The target is Stage V sporulation protein T from Eisenbergiella, or possibly one domain of it.

Target sequence: MGIIRYFDKLGRIVIPKEIRDALHMKNESPVEISVNGQSIILEKHYKLKDLRSLCSTFLKAYIETCSGVCIICSTEQVLAVRGVSLSTDIFLSPHVSTYISRLEVYLYDEQNPLSLTGHDKYLIEALYPIGTFDSPLGAVILLHYGKASQSQLACVKLLASMLTELTQSN

Starting binder sequence: GISISTKKAKLTLYFDDANNGFYFTFTNGSGSYVEVEYKSSDDDDDEDDEEELEEFIEQFIKAAKKFMKIFDKYLDKKEKQ

The predicted pose of the binder on its target:
């Protein structure tokens, strides 16, 4: 059962705070509005989201040339996935978001494993942030299926660097 | 060194004597610079080290070429807009 709200005379509607909190949407946050069938979809807007298709294309190239499963995420959500049944737009664990906001690299540590979402079995082998000191944007993440080769790590690092360069336009 | 170029990007392999390591550097046409490092294993015999390096180079270049084509294509599209 949903919550009933009414449009006013100017077509405005208030999204309940409980819903905004559940979706990690702050006041004045940019929101994307789209239509799916008879539904209105509200989604958080962030810079890498406009590049979702590009991210998917990079991941296709990754899976064709490298072993392992690589994902690309924003500061809070998975944006692109190939090679596993993980959904896009799921939320990252707070620990992962913290690494991204600090532009910190994570490498798998058996004594301190990092969960992708905190709600599933996926652990992180490597996390390379996308963005700059002033503007953290997301990360390229290699999932843990055993110790990564140096070529896997190099490819993930290169992807993160390329996406950083591509997001530093004008 | 080995160098791979596209219209918008260049990837160069070099060896750094000071760190006894192989490095790939990536740059775009605007002067940005990124370095990707390979370090040999610290515990194994020498014959396997050469094979591991060759495998690393082959695998990384294979992927990097595809990434560079995507990188170039996106920049070309963006410049036309």
């Amino acid at each position: 059962m949903g919550i009933i709200r009414y449009f006013d005379k100017l077509g405005r509607i208030v999204i309940p705070k409980e819903i905004r909190d559940a979706l990690h949407m702050k006041n004045e946050s940019p929101v994307e509005i789209s239509v799916n069938g008879q539904s209105i979809i509200l989604e958080k807007h962030y810079k890498l989201k406009d590049l979702r298709s590009l991210c998917s294309t990079f991941l296709k190239a990754y899976i064709e040339t490298c072993s392992g499963v690589c994902i690309i995420c924003s500061t809070e959500q998975v944006l692109a996935v190939r090679g596993v049944s993980l959904s896009t737009d799921i939320f990252l664990s707070p620990h992962v978001s913290t690494y991204i906001s600090r532009l910190e690299v994570y490498l798998y540590d058996e004594q301190n494993p990092l969960s992708l979402t905190g709600h599933d079995k996926y652990l992180i082998e490597a996390l390379y942030p996308i963005g700059t000191f002033d503007s953290p944007l997301g990360a390229v993440i290699l999932l843990h299926y055993g110790k990564a080769s140096q070529s896997q790590l190099a490819c993930v690092k290169l992807l993160a660097s390329m996406l950083t360069e591509l997001t530093q336009s004008n | 060194g080995i160098s791979i170029s596209t219209k918008k990007a260049k990837l160069t392999l070099y060896f750094d004597d000071a760190n006894n390591g192989f490095y790939f550097t990536f740059t775009n046409g605007s002067g940005s610079y990124v370095e990707v490092e390979y370090k040999s294993s610290d515990d194994d015999d020498d014959e396997d080290d050469e094979e591991e390096l060759e495998e690393f180079i082959e695998q990384f270049i294979k992927a990097a070429k595809k990434f560079m084509k995507i990188f170039d294509k996106y920049l070309d599209k963006k410049e036309k807009q």

All structures and binding effects here are model predictions, not experimental findings.

## Mutant 1

Make a call on p.Val34Thr and p.Tyr38Phe in binder strand 4, with p.Phe67Ile in its helix: keep, cut or indifferent?

Result: Cut; predicted binding worsens sharply. In the parent sequence, Val34 rests on target Ser161, Tyr38 on Gln150, and Phe67 among Phe58, Ala61, Tyr62, Cys155, Leu158, Leu159 and Met162. The mutant cannot be placed reliably. Isoleucine may underfill that largely hydrophobic pocket, but the three mutations cannot be separated.

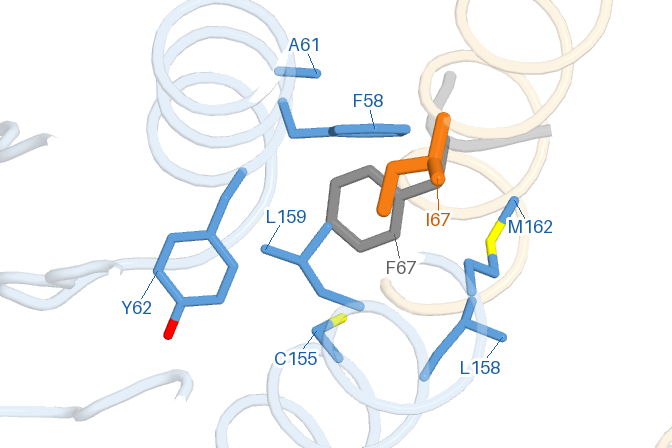
The p.Phe67Ile site beside target Phe58, Tyr62, Leu158 and Met162, with the old side chain gray, the new one orange and target residues blue. Dashes in these pictures mark polar contacts in a single prediction; some don't hold up in repeat predictions, and the text doesn't count them.

## Mutant 2

Do p.Glu37Ile in strand 4 and the helix mutations p.Phe60Tyr and p.Ala63Ser compromise binding?

Result: No, the mutant roughly matches the parent sequence in predicted binding and is not adopted. Position 37 still only grazes target Gln150. Tyr60 preserves the aromatic packing on target Ala154, Cys155 and Leu158, while Ser63 adds a hydrogen bond to target Thr65 without a net benefit.

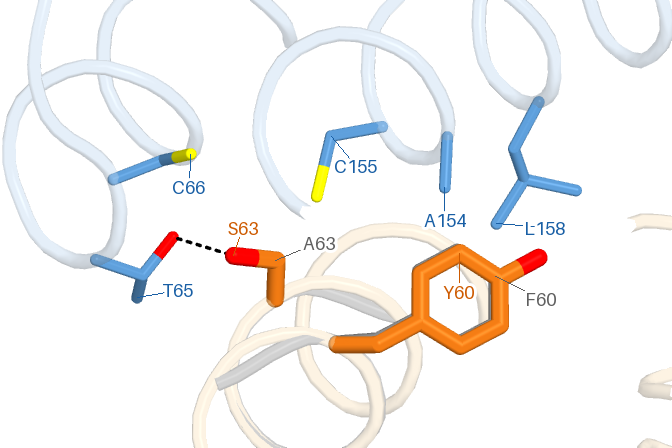
Mutations p.Phe60Tyr and p.Ala63Ser with target Thr65, Ala154, Cys155 and Leu158.

## Mutant 3

Suppose the budget covers only mutants that improve binding. Does p.Lys66Ser, in the helix, qualify?

Result: It doesn't; predicted binding is flat. Lys66 lies against target Ala61 and Thr65 and forms a salt bridge with Glu64. The short, neutral serine gives up the bridge and most of the packing, suggesting that neither is essential.

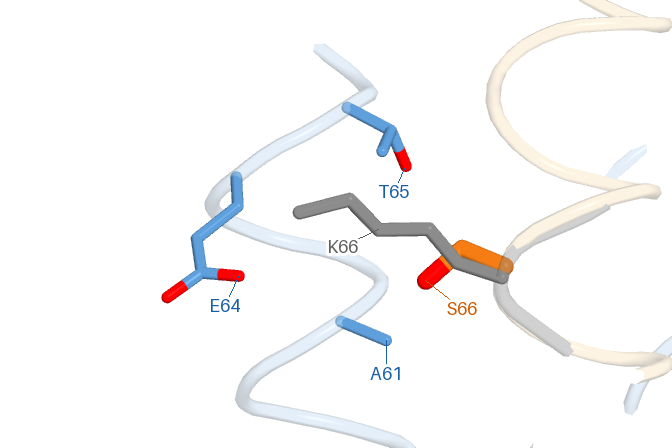
Mutation p.Lys66Ser with target Ala61, Glu64 and Thr65.

## Mutant 4

Keep, cut or indifferent: p.Val36Ala in strand 4, with p.Phe67Ala and p.Tyr74Leu in the helix?

Result: Cut; modelled binding is far worse. All three side chains shrink, and no dependable pose emerges. Previously, Val36 met target Ala154, Phe67 filled its pocket, and Tyr74 covered target Leu51, Leu54 and Leu166. Both mutants that replace Phe67 fare badly, which implicates the ring without isolating it.

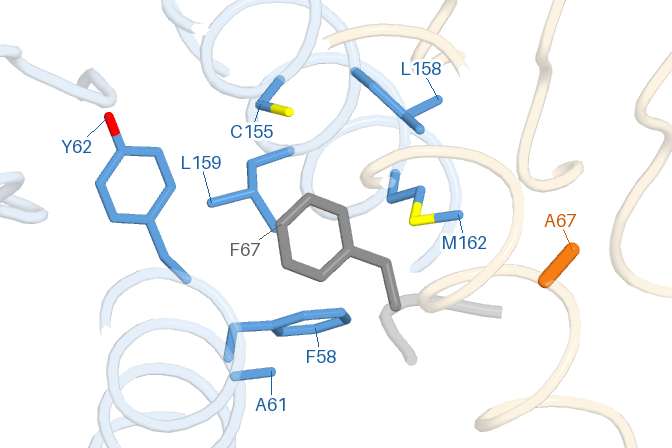
Mutation p.Phe67Ala, laid onto the parent sequence's pose, with target Phe58, Tyr62, Leu158 and Met162.

## Mutant 5

Do p.Val36Glu and p.Lys39Ile in strand 4, with p.Phe56Leu in the helix, compromise binding?

Result: No, they are a predicted improvement, and this becomes the parent sequence. Position 36 loses its contact with target Ala154, and position 39 gives up a backbone hydrogen bond to target Gln150. Where Phe56 spanned target Gln150, Ser151 and Ala154, the smaller leucine settles on Ser151 and makes a backbone hydrogen bond to it. Binder Phe22 now reaches Gln150. The binder may sit more comfortably against this end of the target helix, though no single mutation can take the credit.

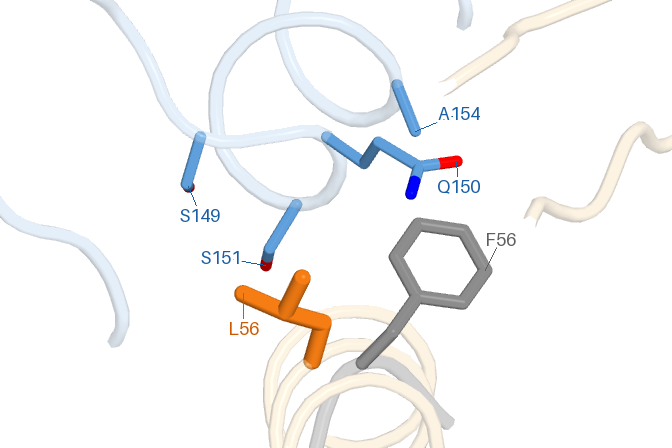
Mutation p.Phe56Leu with target Gln150, Ser151 and Ala154.

## Mutant 6

If only improvements are worth making, does p.Lys62Tyr in the binder helix qualify?

Result: It doesn't; computed binding stays level. Lysine and tyrosine both lean on target Thr65. The ring finds no additional partner, so this position seems to gain little from aromatic bulk.

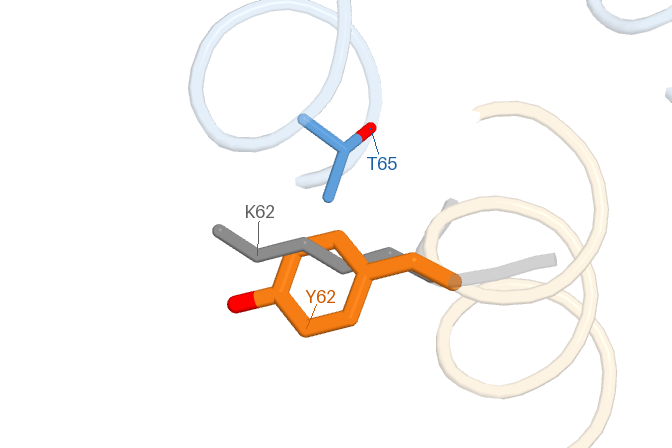
Mutation p.Lys62Tyr with target Thr65.

## Mutant 7

What is the call on p.Phe71Trp, in the helix: keep, cut or indifferent?

Result: Keep; predicted binding improves, giving a new parent sequence. Tryptophan meets the same target residues as phenylalanine, Met162, Glu165 and Leu166, and its larger ring probably covers them more fully. Along strand 4, binder Val34 regains target Ser161 and binder Glu35 forms a salt bridge with target Lys157, while binder Phe22 lets go of Gln150.

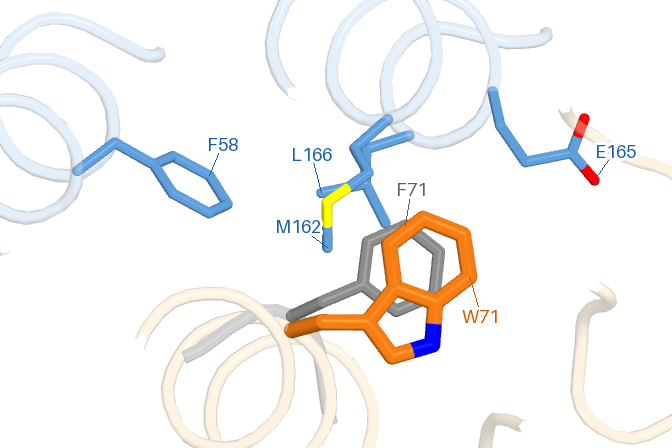
Mutation p.Phe71Trp with target Phe58, Met162, Glu165 and Leu166.

## Mutant 8

Is binding compromised by p.Phe26Leu in strand 3, with p.Leu56Lys and p.Ile70Val in the helix?

Result: No, it is expected to match the parent sequence, which stays in place. Leu26 retains target Leu158 and Met162, and Val70 retains target Thr57 and Phe58, so smaller hydrophobic side chains appear adequate in this combination. Lys56 only brushes target Gln150 and Ser151, losing leucine's packing and backbone hydrogen bond.

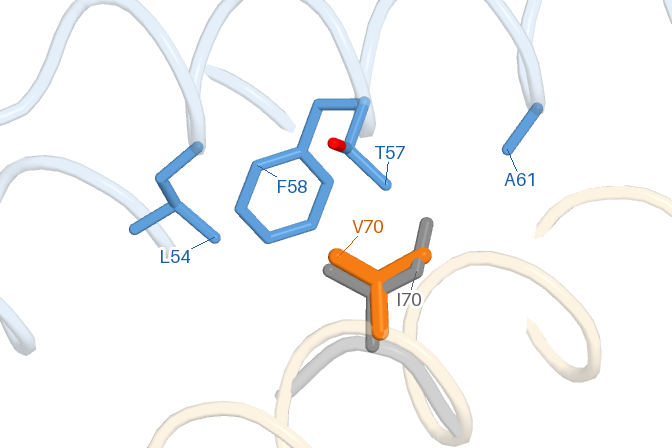
Mutation p.Ile70Val with target Leu54, Thr57, Phe58 and Ala61.

## Mutant 9

With a budget for improvements alone, does p.Lys78Gln, near the binder helix's end, qualify?

Result: It doesn't; predicted binding is about the same. Lys78 only skims target Leu166, and glutamine has no lasting partner. The charge at this peripheral position seems to matter little.

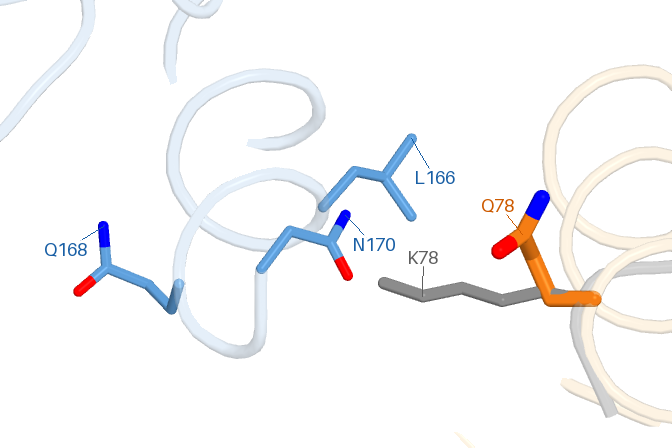
Mutation p.Lys78Gln with target Leu166, Gln168 and Asn170.

## Mutant 10

Make a call on p.Tyr74Asp, in the helix: keep, cut or indifferent?

Result: Cut; computed binding falls steeply. Tyrosine spans target Leu51, Leu54 and Leu166, whereas aspartate reaches only Leu54. The pose shifts, and binder Phe26, Val34 and Glu35 lose contacts too. A short, charged side chain is probably a poor cover for three leucines, which offer nothing to balance its charge.

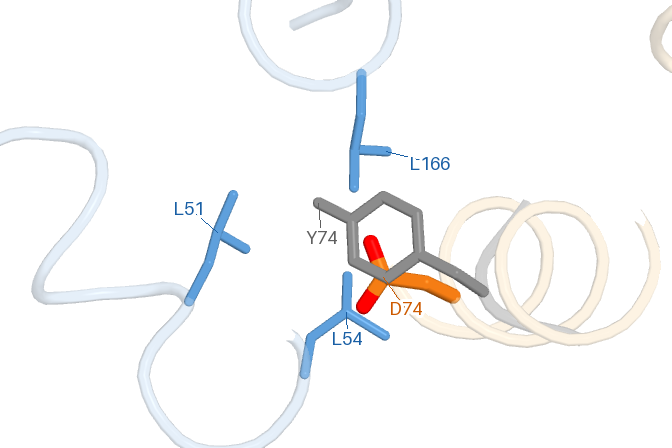
Mutation p.Tyr74Asp with target Leu51, Leu54 and Leu166.

## Mutant 11

Does p.Tyr74Trp, at the same position, compromise binding?

Result: No, it matches the parent sequence in the predictions, and tyrosine stays. Tryptophan covers the same three target leucines. The patch appears to want a broad, mostly nonpolar surface, which tyrosine already supplies.

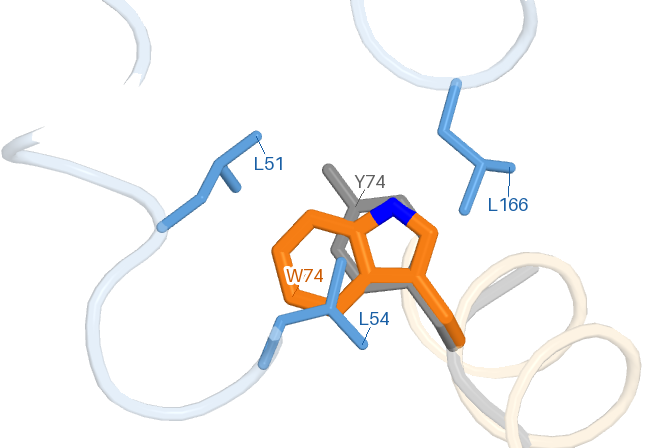
Mutation p.Tyr74Trp with target Leu51, Leu54 and Leu166.

## Mutant 12

Only improvements get funded. Does p.Ala63Gly, in the helix, qualify?

Result: It doesn't; modelled binding is flat. Ala63 lies at the limit of contact with target Thr65, Cys66 and Cys155, and glycine remains just within reach of Thr65 and Cys155. The methyl group apparently contributes little.

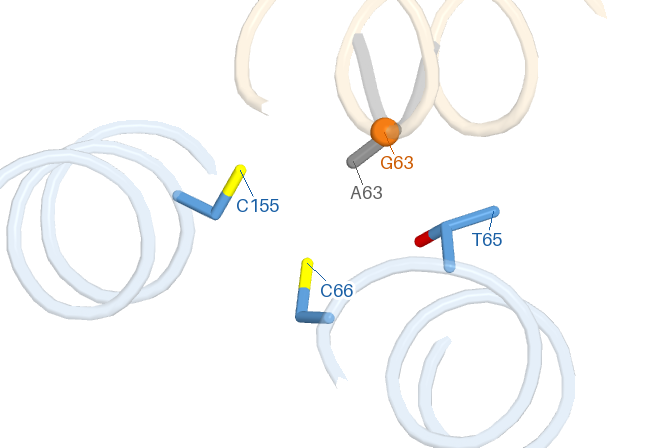
Mutation p.Ala63Gly with target Thr65, Cys66 and Cys155.

## Mutant 13

Keep, cut or indifferent: p.Phe24Ile, in strand 3?

Result: Keep; binding is predicted to improve, and this becomes the parent sequence. Phe24 only grazes target Ala154 and Leu158, and isoleucine makes no persistent target contact, so direct contacts do not explain the gain. Elsewhere, binder Glu37 picks up target Ala154, Phe67 picks up Leu158, and Ser40 makes a backbone hydrogen bond to Gln150. Isoleucine suits strands and may help the binder seat itself, although the same contacts appear in mutant 8 without a gain.

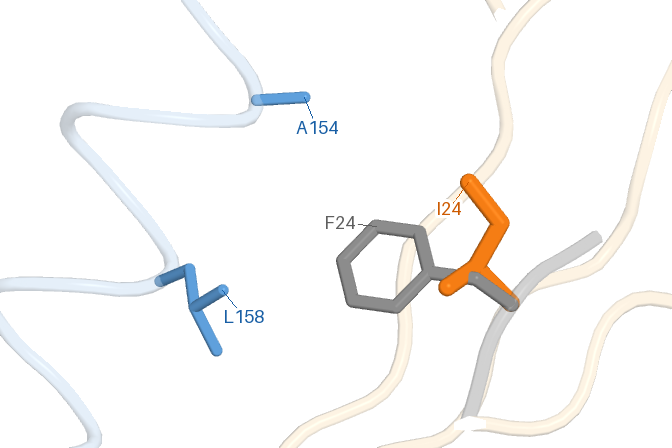
Mutation p.Phe24Ile with target Ala154 and Leu158.

## Mutant 14

Does p.Ala63Pro, within the helix, compromise binding relative to the parent sequence?

Result: Yes, predicted binding is worse, so alanine stays. Proline packs more closely than alanine on target Thr65, Cys66 and Cys155, but binder Leu56 and Phe60 lose their backbone hydrogen bonds to target Ser151. Proline lacks the amide hydrogen a helix needs, and the likely distortion may outweigh the added contact.

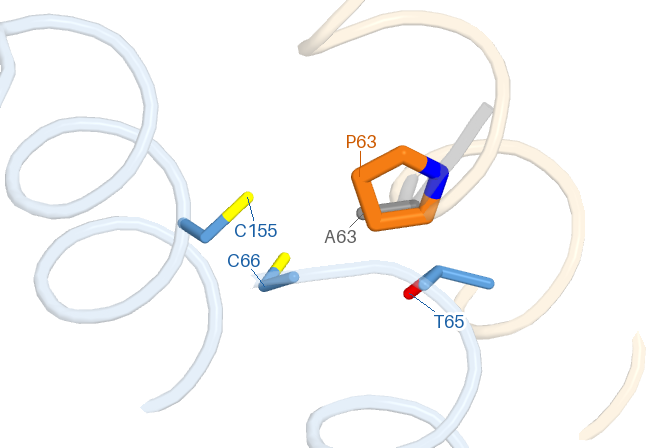
Mutation p.Ala63Pro with target Thr65, Cys66 and Cys155.

## Mutant 15

If the budget is reserved for improvements, does p.Ile70Ala, in the helix, qualify?

Result: It doesn't; predicted binding drops a long way. Isoleucine rests on target Thr57 and Phe58, while alanine keeps only Phe58. Binder Phe26 also loses target Leu158, and Val34 loses Ser161 and Glu165. Valine was tolerated in mutant 8, so this site probably needs more nonpolar volume than one methyl group provides.

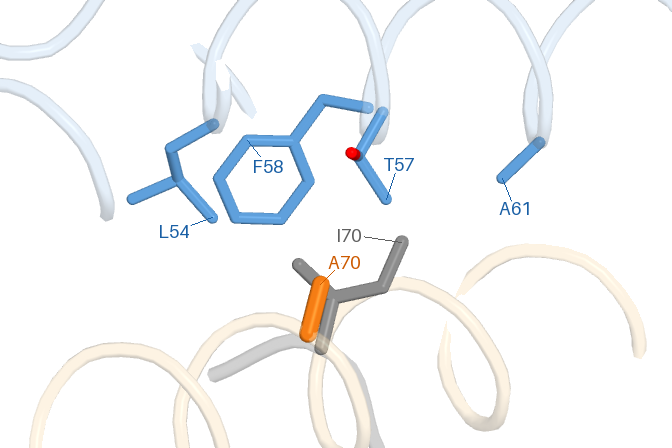
Mutation p.Ile70Ala with target Leu54, Thr57, Phe58 and Ala61.

## Mutant 16

What is the call on p.Ala63Gly, now in the parent sequence carrying Ile24: keep, cut or indifferent?

Result: Indifferent; computed binding is level, and alanine stays. Like alanine, glycine only skims target Thr65, Cys66 and Cys155. Its tolerance in both backgrounds suggests that proline's penalty comes from bulk or backbone constraint, rather than loss of an alanine contact.

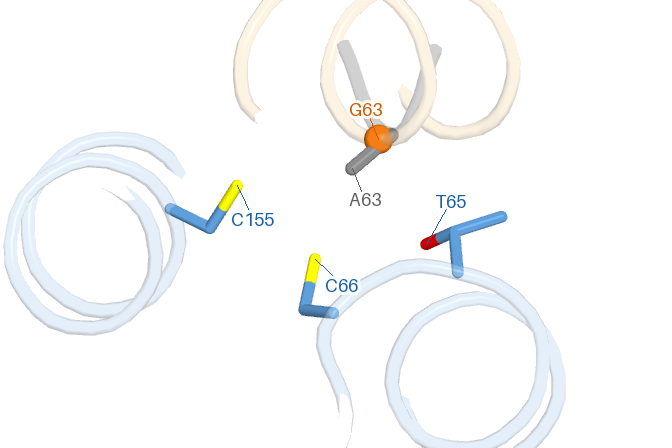
Mutation p.Ala63Gly with target Thr65, Cys66 and Cys155.

## Mutant 17

Does p.Leu56Asn, in the helix, compromise binding?

Result: No, it is predicted to match the parent sequence, and leucine stays. Asparagine keeps the packing on target Ser151 and hydrogen-bonds to both its backbone and side chain, while binder Phe60 loses its own bond to that serine. This polar edge seems to accept either chemistry.

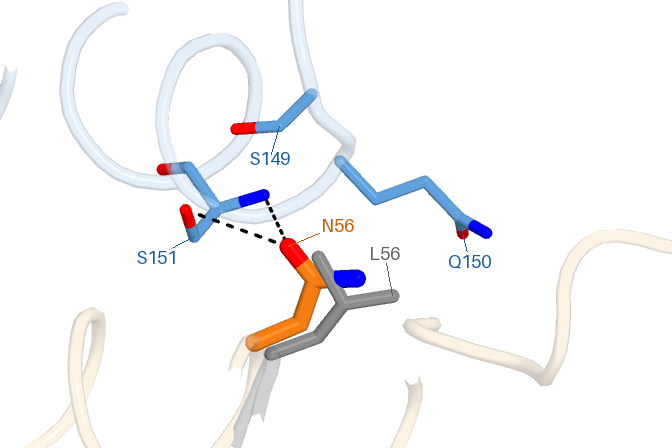
Mutation p.Leu56Asn with target Ser149, Gln150 and Ser151.

## What the target wants

The best design overall is mutant 13, which carries p.Phe24Ile, p.Val36Glu, p.Lys39Ile, p.Phe56Leu and p.Phe71Trp. Its predicted binding is far better than the starting design's, and its interface is modelled with confidence.

Final binder sequence: GISISTKKAKLTLYFDDANNGFYITFTNGSGSYVEEEYISSDDDDDEDDEEELEELIEQFIKAAKKFMKIWDKYLDKKEKQ

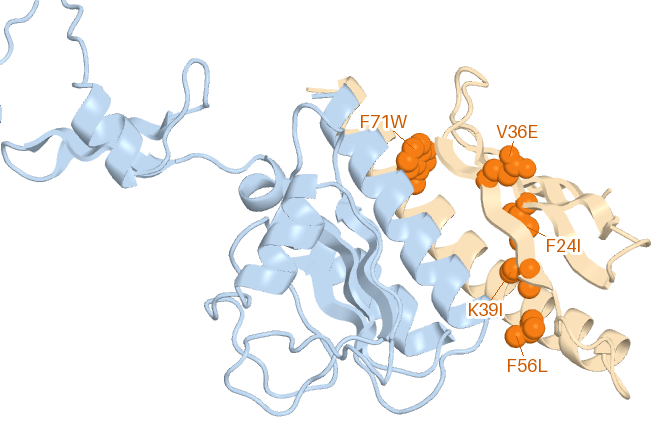
The final complex, with the target pale blue, the binder pale orange and side chains that differ from the start as orange spheres.

The predictions favor a hydrophobic face on the binder helix. Phe67 occupies the central pocket around target Phe58, Tyr62, Leu158 and Met162, although it was never changed alone. Position 70 needs a branched nonpolar side chain against target Thr57 and Phe58. Position 71 prefers tryptophan to phenylalanine over target Met162, Glu165 and Leu166, and position 74 takes tyrosine or tryptophan over the leucine patch.

Supporting contacts come from an aromatic ring at binder position 60, a hydrophobic side chain at 26, and strand 4 running along target Gln150 to Glu165. Isoleucine is favored over phenylalanine at binder position 24, apparently indirectly. Positions 56, 62, 66 and 78 tolerate the substitutions tried in the current or earlier parent sequences, and position 63 accepts small residues.

The predictions argue against alanine at 70, aspartate at 74, proline at 63 and, less certainly, shrinking Phe67. Extra hydrogen bonds at the rim do not reliably improve predicted binding, whereas good coverage of the target's hydrophobic surface appears to matter most.